# Nanobody mutations against PqqD

The target is coenzyme PQQ synthesis protein D (PqqD) from Streptomycetaceae.

Target sequence: MRYRIATDVVWMADDGEVRLYDAGSGEFQTLNSTAAELWLLVSEGRTVDAVVTETVRRYALEDTAQAAVVARDVRDFLDSLAGQGLLLAADAPAPAPAPGPSA

Starting nanobody, numbered sequentially along the chain: QVQLVETGGGLVQPGGSLRLSCTASGFAFNIFQMHWVRQAPGKGLEWLSSIYALNGRTSYADSVKGRFTISRDNAKNTLYLQMNSLQPDDTAVYFCAREDLLSTLGGEDYWGQGTQVTVSS

Structure prediction before any mutation:
Amino acid sequence: MRYRIATDVVWMADDGEVRLYDAGSGEFQTLNSTAAELWLLVSEGRTVDAVVTETVRRYALEDTAQAAVVARDVRDFLDSLAGQGLLLAADAPAPAPAPGPSA
Amino acid sequence: QVQLVETGGGLVQPGGSLRLSCTASGFAFNIFQMHWVRQAPGKGLEWLSSIYALNGRTSYADSVKGRFTISRDNAKNTLYLQMNSLQPDDTAVYFCAREDLLSTLGGEDYWGQGTQVTVSS
Repeated sequence: MRYRIATDVVWMADDGEVRLYDAGSGEFQTLNSTAAELWLLVSEGRTVDAVVTETVRRYALEDTAQAAVVARDVRDFLDSLAGQGLLLAADAPAPAPAPGPSA
Repeated sequence: QVQLVETGGGLVQPGGSLRLSCTASGFAFNIFQMHWVRQAPGKGLEWLSSIYALNGRTSYADSVKGRFTISRDNAKNTLYLQMNSLQPDDTAVYFCAREDLLSTLGGEDYWGQGTQVTVSS
């Protein structure tokens, strides 16, 4: 499973945060530093599972109980962004594996 | 299920010090920006300090800058406020609060029950 940033969303990274404009709703939003990290991982084309794994690595590497709570909360947050139309479900496990043409 | 519990309040003389603790459960404490806020008798809520999740950056209201220090211990799911040089005007109920990850969903989304700090001779 992976998400894409909705095409109607304009965004920029600024000082560890992300500023959003959603042309569909007319809303301006700010993702705080943690949310911005998650957004940037999504913007790189990572799957939800890969975003979760990286966040656990950064915040809960040696604490399996905290790792489970981090994983749940990250998934809940990404689903909330999708529920608001800021992220869209992407239709693919990739048909071509990522290691073929480039890194 | 999300729970924040403040402790460490009490009665202290002017010029004294206290350390407040806030123990978190039910959520991924490590990834959330956290705040201290107070409410003095008959007044509104006053933001005091914030601490970021990853880089540990801190910010302070001018009224407490240099006297209060926010910190966190992610291994213990605990947020701290060290308060030095306390004055009678610091008398308030002190709350810790969790910041929502998306600002348009409404700033701080969970609060503790608060702990009373009283600064009096």

The structures and the binding outcomes are both computational predictions, and neither has been measured by experiment.

## Asparagine 30 to valine

What happens on mutating the nanobody's asparagine 30 to valine, in CDR1?

The modelled interaction gets much stronger. Asn30 packs against target Tyr59 and hydrogen bonds to its backbone and to target Gln66. Val30 gives up those bonds and rests against target Tyr59 and Leu61, which suggests that nonpolar packing is worth more on this patch. This becomes the best design so far, and each new design builds on the best at that point.

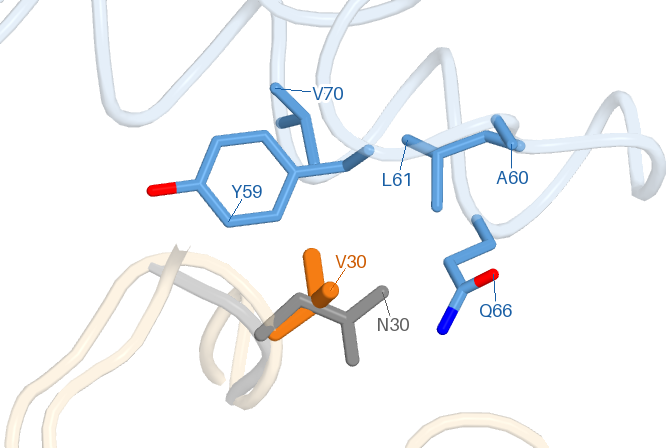
Asparagine 30 to valine, with the old side chain gray, the new one orange, and target residues including Tyr59, Leu61 and Gln66 blue. Throughout, dashed lines are the polar contacts of just the one model drawn; the text counts only contacts that most of the models share.

## Tyrosine 52 to valine

Does changing tyrosine 52 to valine in CDR2 make a difference?

The modelled interaction stays about the same. Tyr52 lies against target Ser33, whereas the shorter Val52 hardly reaches it, so the ring's contact seems to contribute little. Tyr52 stays.

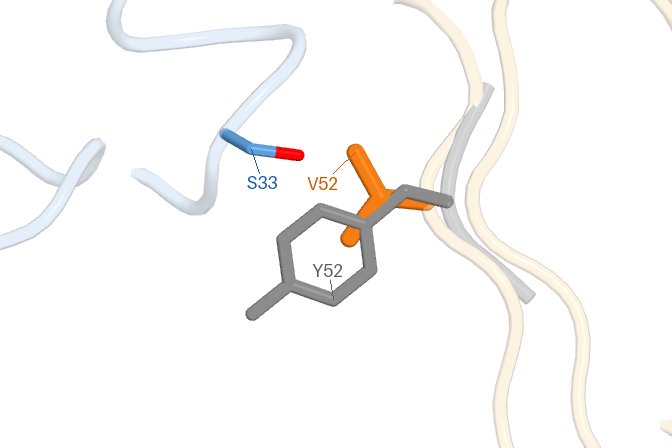
Tyrosine 52 to valine, beside target Ser33.

## Aspartate 100 to asparagine and leucine 101 to asparagine

How does CDR3 respond to aspartate 100 to asparagine together with leucine 101 to asparagine?

The pair is strongly disfavored by the calculation. Asp100 only grazes target Asn32, but Leu101 makes a backbone-to-backbone hydrogen bond with it and packs against target Thr34 and Phe77. The new design cannot be placed reliably on the target. Putting a polar amide in leucine's hydrophobic seat is a plausible cause, although the two mutations are not separated. Neither is kept.

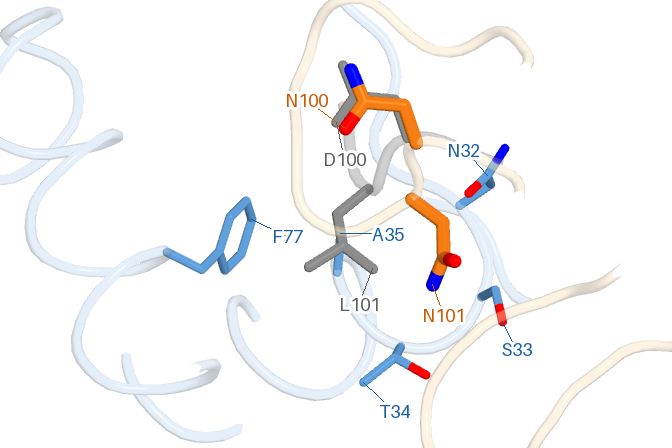
Aspartate 100 and leucine 101 each to asparagine, near target Asn32, Thr34 and Phe77.

## Asparagine 55 to aspartate and aspartate 100 to leucine

What follows from pairing asparagine 55 to aspartate in CDR2 with aspartate 100 to leucine in CDR3?

The modelled interaction gets stronger. Position 55 has no lasting target contact in either form, while Leu100 forms a backbone hydrogen bond to target Asn32, which Asp100 only brushes. Nearby, nanobody Ile31 gains packing against target Thr34 and nanobody Leu101 against target Ala35, though nanobody Glu99 comes close to the like charge of target Glu17.

Removing the charge at 100 may help the loop settle, but neither mutation can take sole credit. Both are carried forward.

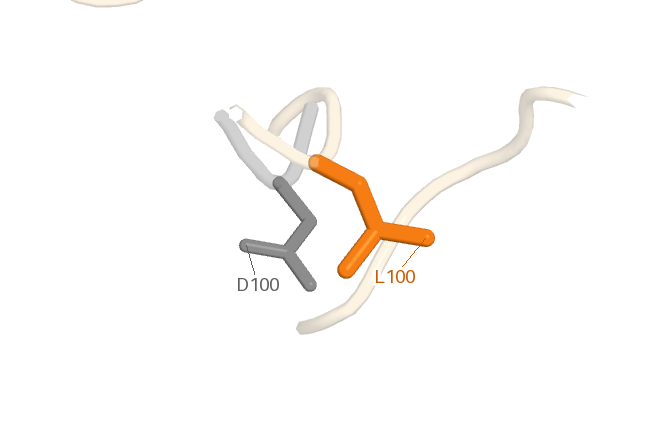
Aspartate 100 to leucine, with no target residue near enough to draw.

## Leucine 102 to phenylalanine

What does leucine 102 to phenylalanine do in CDR3?

It makes the modelled interaction much weaker. Leu102 sits against target Gln29, Leu31 and Phe77. Phe102 keeps these and reaches target Leu81 and Gln84, and nanobody Val30 gains packing against target Tyr59. However, nanobody Glu99 loses its hydrogen bond to target Asn32 as it leaves target Glu17, and nanobody Leu101 loses target Ala35. The ring may displace the loop at a cost that its wider reach cannot repay. Leu102 stays.

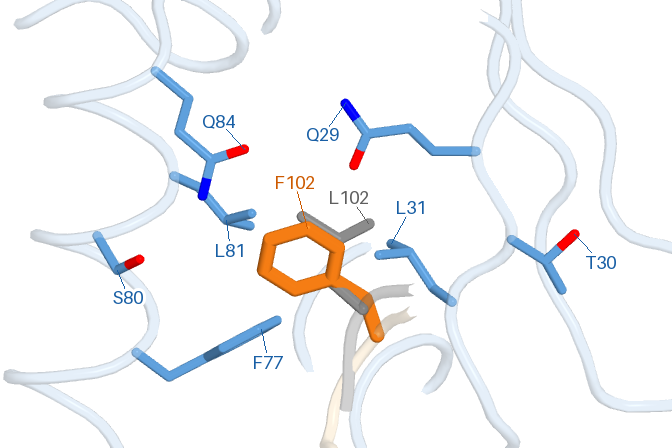
Leucine 102 to phenylalanine, among target Gln29, Leu31, Phe77, Leu81 and Gln84.

## Phenylalanine 27 to isoleucine

How does phenylalanine 27 to isoleucine fare in CDR1?

The calculation strongly disfavors it. Phe27 only skims target Val69, Arg72 and Asp73, yet with Ile27 no dependable binding arrangement emerges. Such light contacts do not explain the loss; the ring may instead support the shape of CDR1. Phe27 is retained.

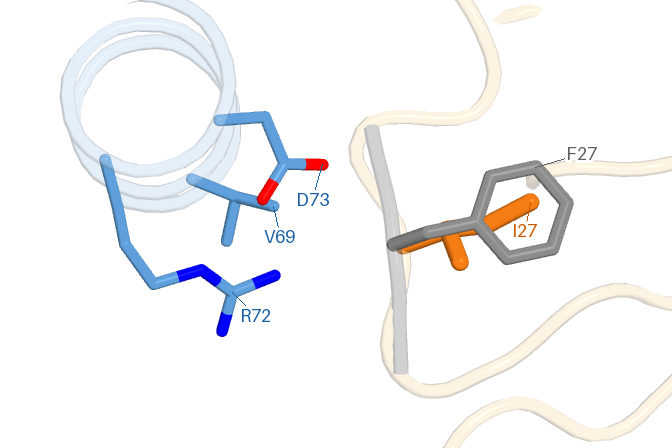
Phenylalanine 27 to isoleucine, near target Val69, Arg72 and Asp73.

## Glycine 26 to isoleucine

What about glycine 26 to isoleucine, next door in CDR1?

The modelled interaction gets weaker. Both residues make a backbone hydrogen bond to target Arg72, so the contacts offer no explanation. Glycine allows backbone angles that isoleucine adopts poorly, and this loop may use that freedom. Gly26 stays.

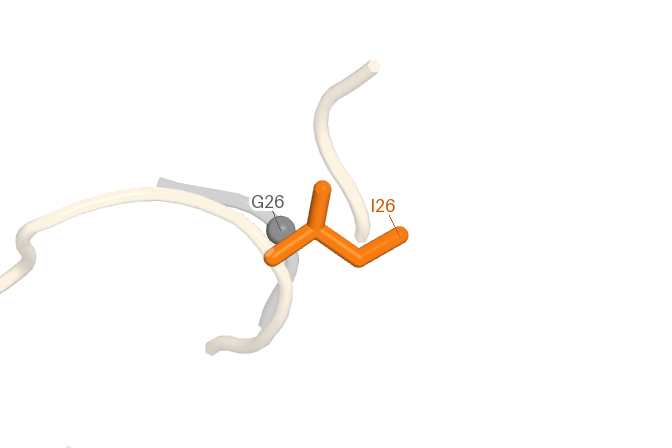
Glycine 26 to isoleucine, with no target residue in drawing range.

## Alanine 28 to leucine

What is the effect of alanine 28 to leucine, also in CDR1?

This design is heavily disfavored by the calculation. Ala28 nestles against Val69, Val70 and Asp73 on a target helix, with its backbone hydrogen bonded to that aspartate. With Leu28, the nanobody's placement becomes uncertain. So close an approach probably leaves room for little more than a methyl group, and Ala28 is kept.

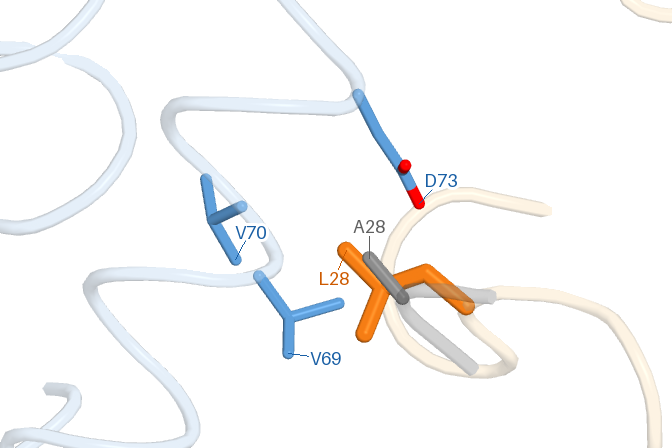
Alanine 28 to leucine, facing target Val69, Val70 and Asp73.

## Leucine 54 to valine

Does leucine 54 to valine in CDR2 shift the balance?

The calculation has no clear preference. Leu54 leans on target Arg58 and Tyr59, while Val54 meets target Ser33 and Glu37. Nanobody Val30 gains packing with target Tyr59 but loses target Leu61, and nanobody Ala53 loses its packing with that tyrosine. The exchanges appear to cancel, and Leu54 remains.

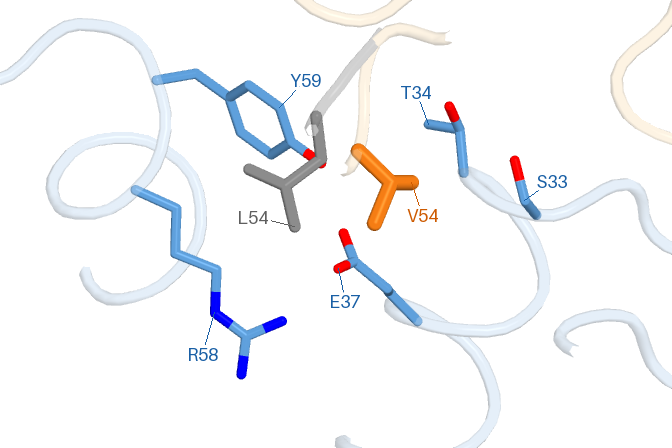
Leucine 54 to valine, with target Ser33, Glu37, Arg58 and Tyr59.

## Glutamine 33 to asparagine

What comes of glutamine 33 to asparagine in CDR1?

The mutation is favored by the calculation. Nanobody Gln33 makes only glancing contact with target Ser33, whereas Asn33 hydrogen bonds to it. Nanobody Val30 also gains packing against target Tyr59. A side chain shorter by one methylene seems to position the amide better, and Asn33 joins the best design so far.

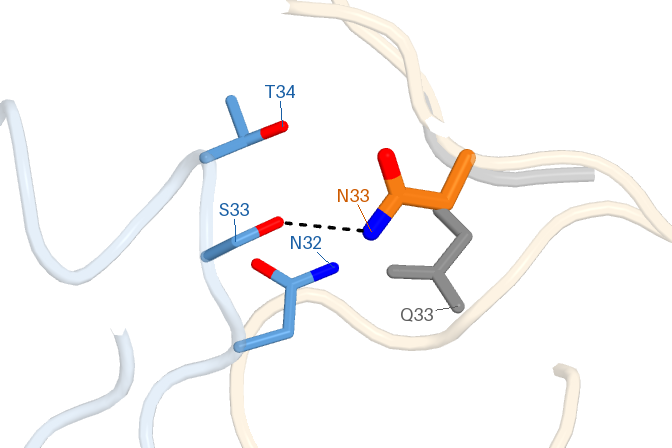
Glutamine 33 to asparagine, beside target Asn32, Ser33 and Thr34.

## Glutamate 99 to methionine

How does glutamate 99 to methionine in CDR3 affect the design?

The modelled interaction becomes far weaker. Glu99 lies near the negative charge of target Glu17, but it also packs against and hydrogen bonds to target Asn32. Met99 removes the charge and yields no trustworthy placement. The polar contact probably outweighs any repulsion, and Glu99 stays.

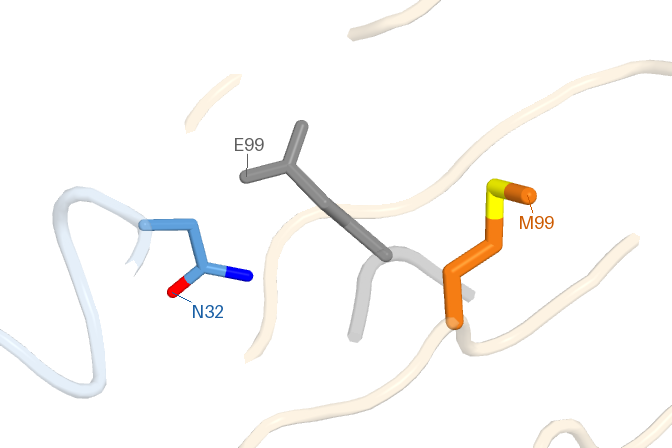
Glutamate 99 to methionine, next to target Asn32.

## Leucine 101 to isoleucine

Does leucine 101 to isoleucine, an exchange of isomers in CDR3, matter?

It is strongly disfavored by the calculation. Leu101 pairs its backbone with that of target Asn32 and fits against target Thr34, Ala35 and Phe77. The Ile101 design finds no well-defined position on the target. Isoleucine branches right beside the backbone, which may disturb both the pairing and the fit. Leu101 is kept.

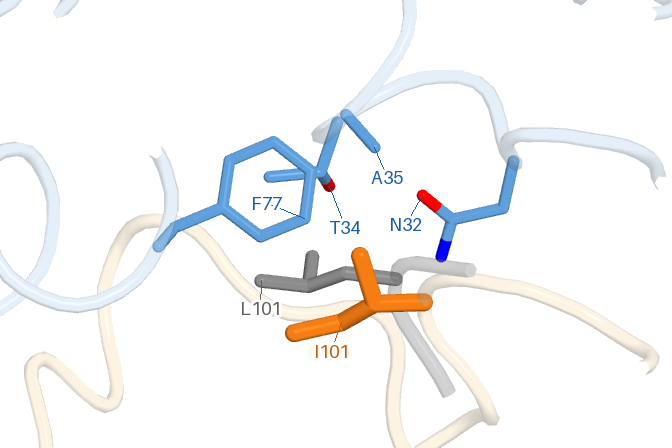
Leucine 101 to isoleucine, with target Asn32, Thr34, Ala35 and Phe77.

## Leucine 100 to alanine

What results from leucine 100 to alanine in the same loop?

The modelled interaction gets stronger. Both residues hydrogen bond to target Asn32 through the backbone, so the contacts leave the gain unexplained. Perhaps a small, uncharged side chain lets the loop sit more comfortably. Ala100 is carried forward.

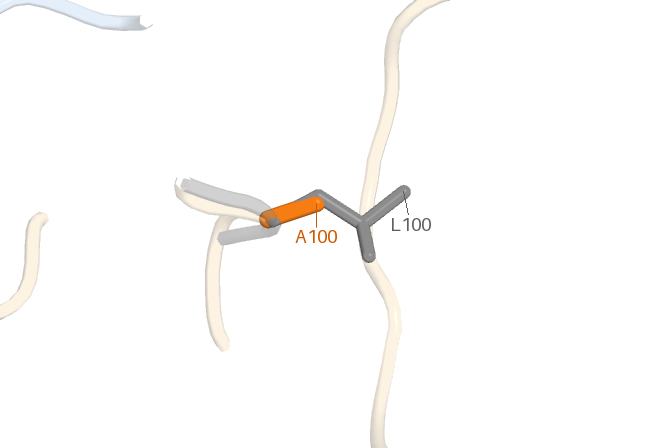
Leucine 100 to alanine, with no target residue close enough to show.

## Arginine 57 to serine

What does arginine 57 to serine change in CDR2?

The modelled interaction is essentially unchanged. Neither residue holds a consistent contact with the target, which fits an unimportant position for this interface. Nanobody Val30 picks up packing against target Gln66 without evident benefit. Arg57 remains.

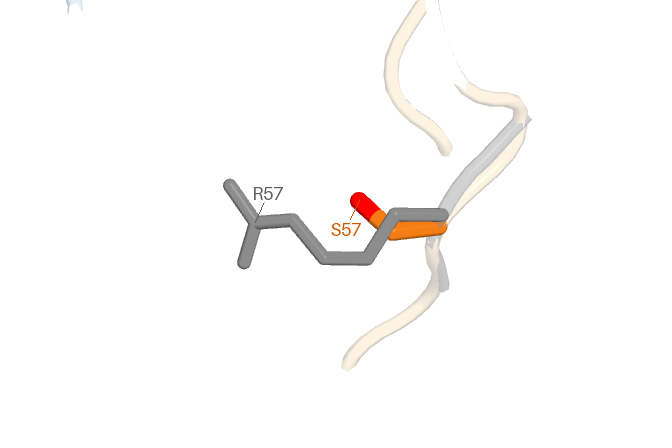
Arginine 57 to serine, with no target residue near enough to appear.

## Valine 30 to phenylalanine and leucine 101 to isoleucine

How do valine 30 to phenylalanine in CDR1 and leucine 101 to isoleucine in CDR3 behave together?

The calculation heavily disfavors the combination. Val30 packs against target Tyr59 and Leu61, and Leu101 against target Thr34, Ala35 and Phe77, but the double mutant has no reliable bound structure. Ile101 is already very damaging alone, so this says little about Phe30 except that it brings no rescue. Both are dropped.

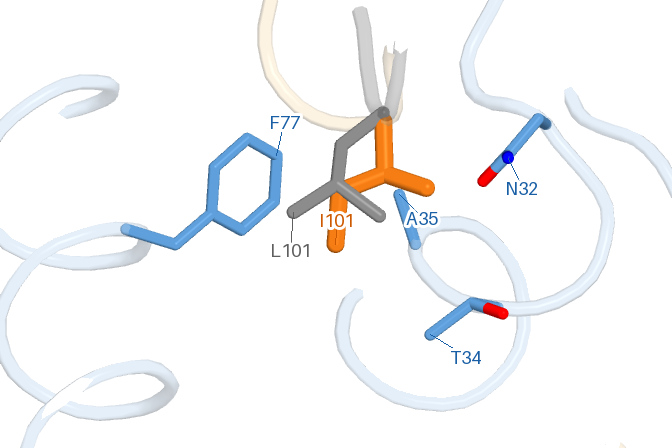
Leucine 101 to isoleucine, overlaid on the earlier design's pose, with target Asn32, Thr34, Ala35 and Phe77.

## Leucine 101 to phenylalanine

Where does leucine 101 to phenylalanine leave the design?

The modelled interaction is about as strong as before. Phe101 preserves the backbone pairing of CDR3 with target Asn32 and the packing against target Thr34, Ala35 and Phe77, although nanobody Ile31 loses its packing with that threonine. Like leucine, phenylalanine is hydrophobic and unbranched at its first side-chain carbon, which may be what this site requires. Leu101 stays.

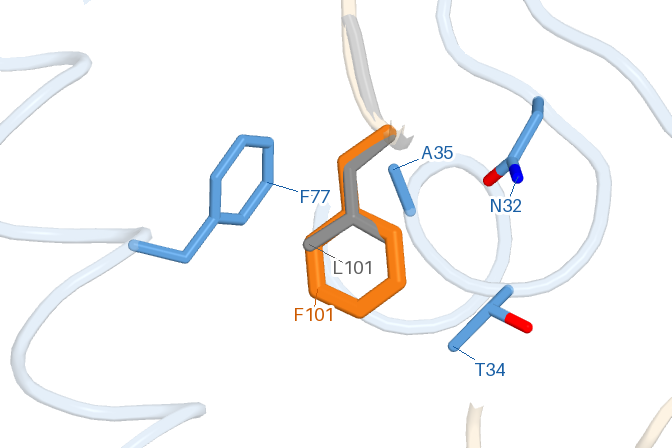
Leucine 101 to phenylalanine, against target Asn32, Thr34, Ala35 and Phe77.

## Alanine 53 to threonine and glutamate 99 to serine

What happens when alanine 53 to threonine in CDR2 accompanies glutamate 99 to serine in CDR3?

The modelled interaction gets much weaker. Ala53 lightly touches target Thr34 and Tyr59, while Thr53 packs against the tyrosine and hydrogen bonds to it. Ser99, however, scarcely reaches target Asn32, losing the glutamate's hydrogen bond and packing. Given the methionine result, position 99 is the likelier cause, though Thr53 is not tested alone. Neither mutation is kept.

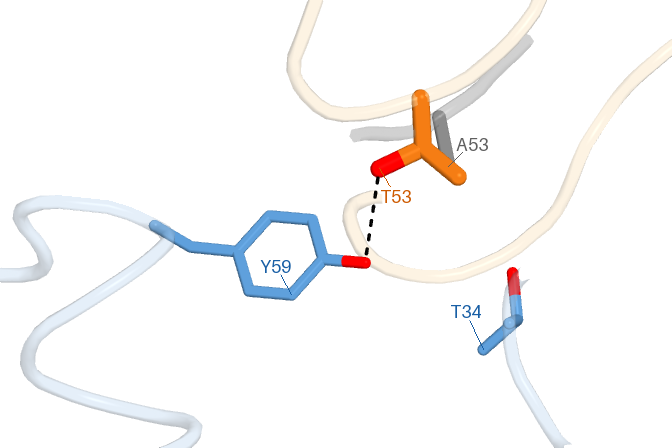
Alanine 53 to threonine, near target Thr34 and Tyr59.

## The resulting design and what PqqD asks of a binder

The best design overall carries asparagine 30 to valine, glutamine 33 to asparagine, asparagine 55 to aspartate and aspartate 100 to alanine. The calculation strongly favors it over the start and predicts its interface with confidence.

Final sequence: QVQLVETGGGLVQPGGSLRLSCTASGFAFVIFNMHWVRQAPGKGLEWLSSIYALDGRTSYADSVKGRFTISRDNAKNTLYLQMNSLQPDDTAVYFCAREALLSTLGGEDYWGQGTQVTVSS

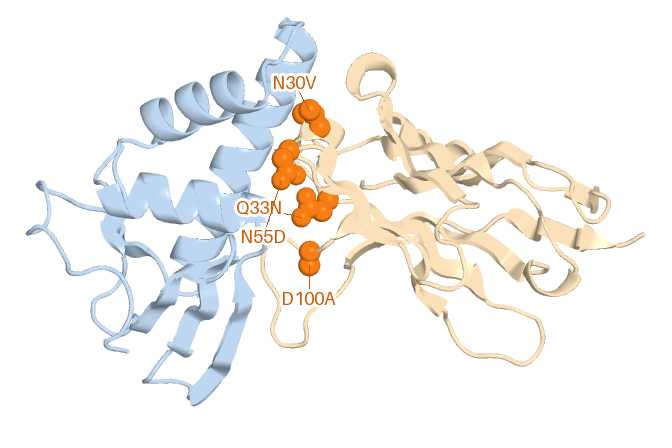
The whole final complex, with the target pale blue, the nanobody pale orange and the side chains that differ from the start as orange spheres.

The predictions favor an interface carried mainly by CDR1 and CDR3. In CDR1, they favor a small Ala28 against the target helix bearing Val69, Val70 and Asp73, a nonpolar Val30 against target Tyr59 and Leu61, and the short amide of Asn33 beside target Ser33. Nanobody Ile31 also packs here, but is never varied.

In CDR3, the backbones of Leu101 and Ser103 pair with those of target Asn32 and Thr30, respectively. The favored side chains are Glu99, which reaches target Asn32, a small, uncharged residue at 100, leucine or phenylalanine at 101, and leucine at 102, the last two packing against target Phe77.

The predictions argue against extra bulk at nanobody positions 28 and 102, isoleucine at 26, 27 or 101, and giving up the hydrogen bond of Glu99 to escape a nearby like charge. They are largely indifferent to the mutations tried at CDR2 positions 52, 54 and 57.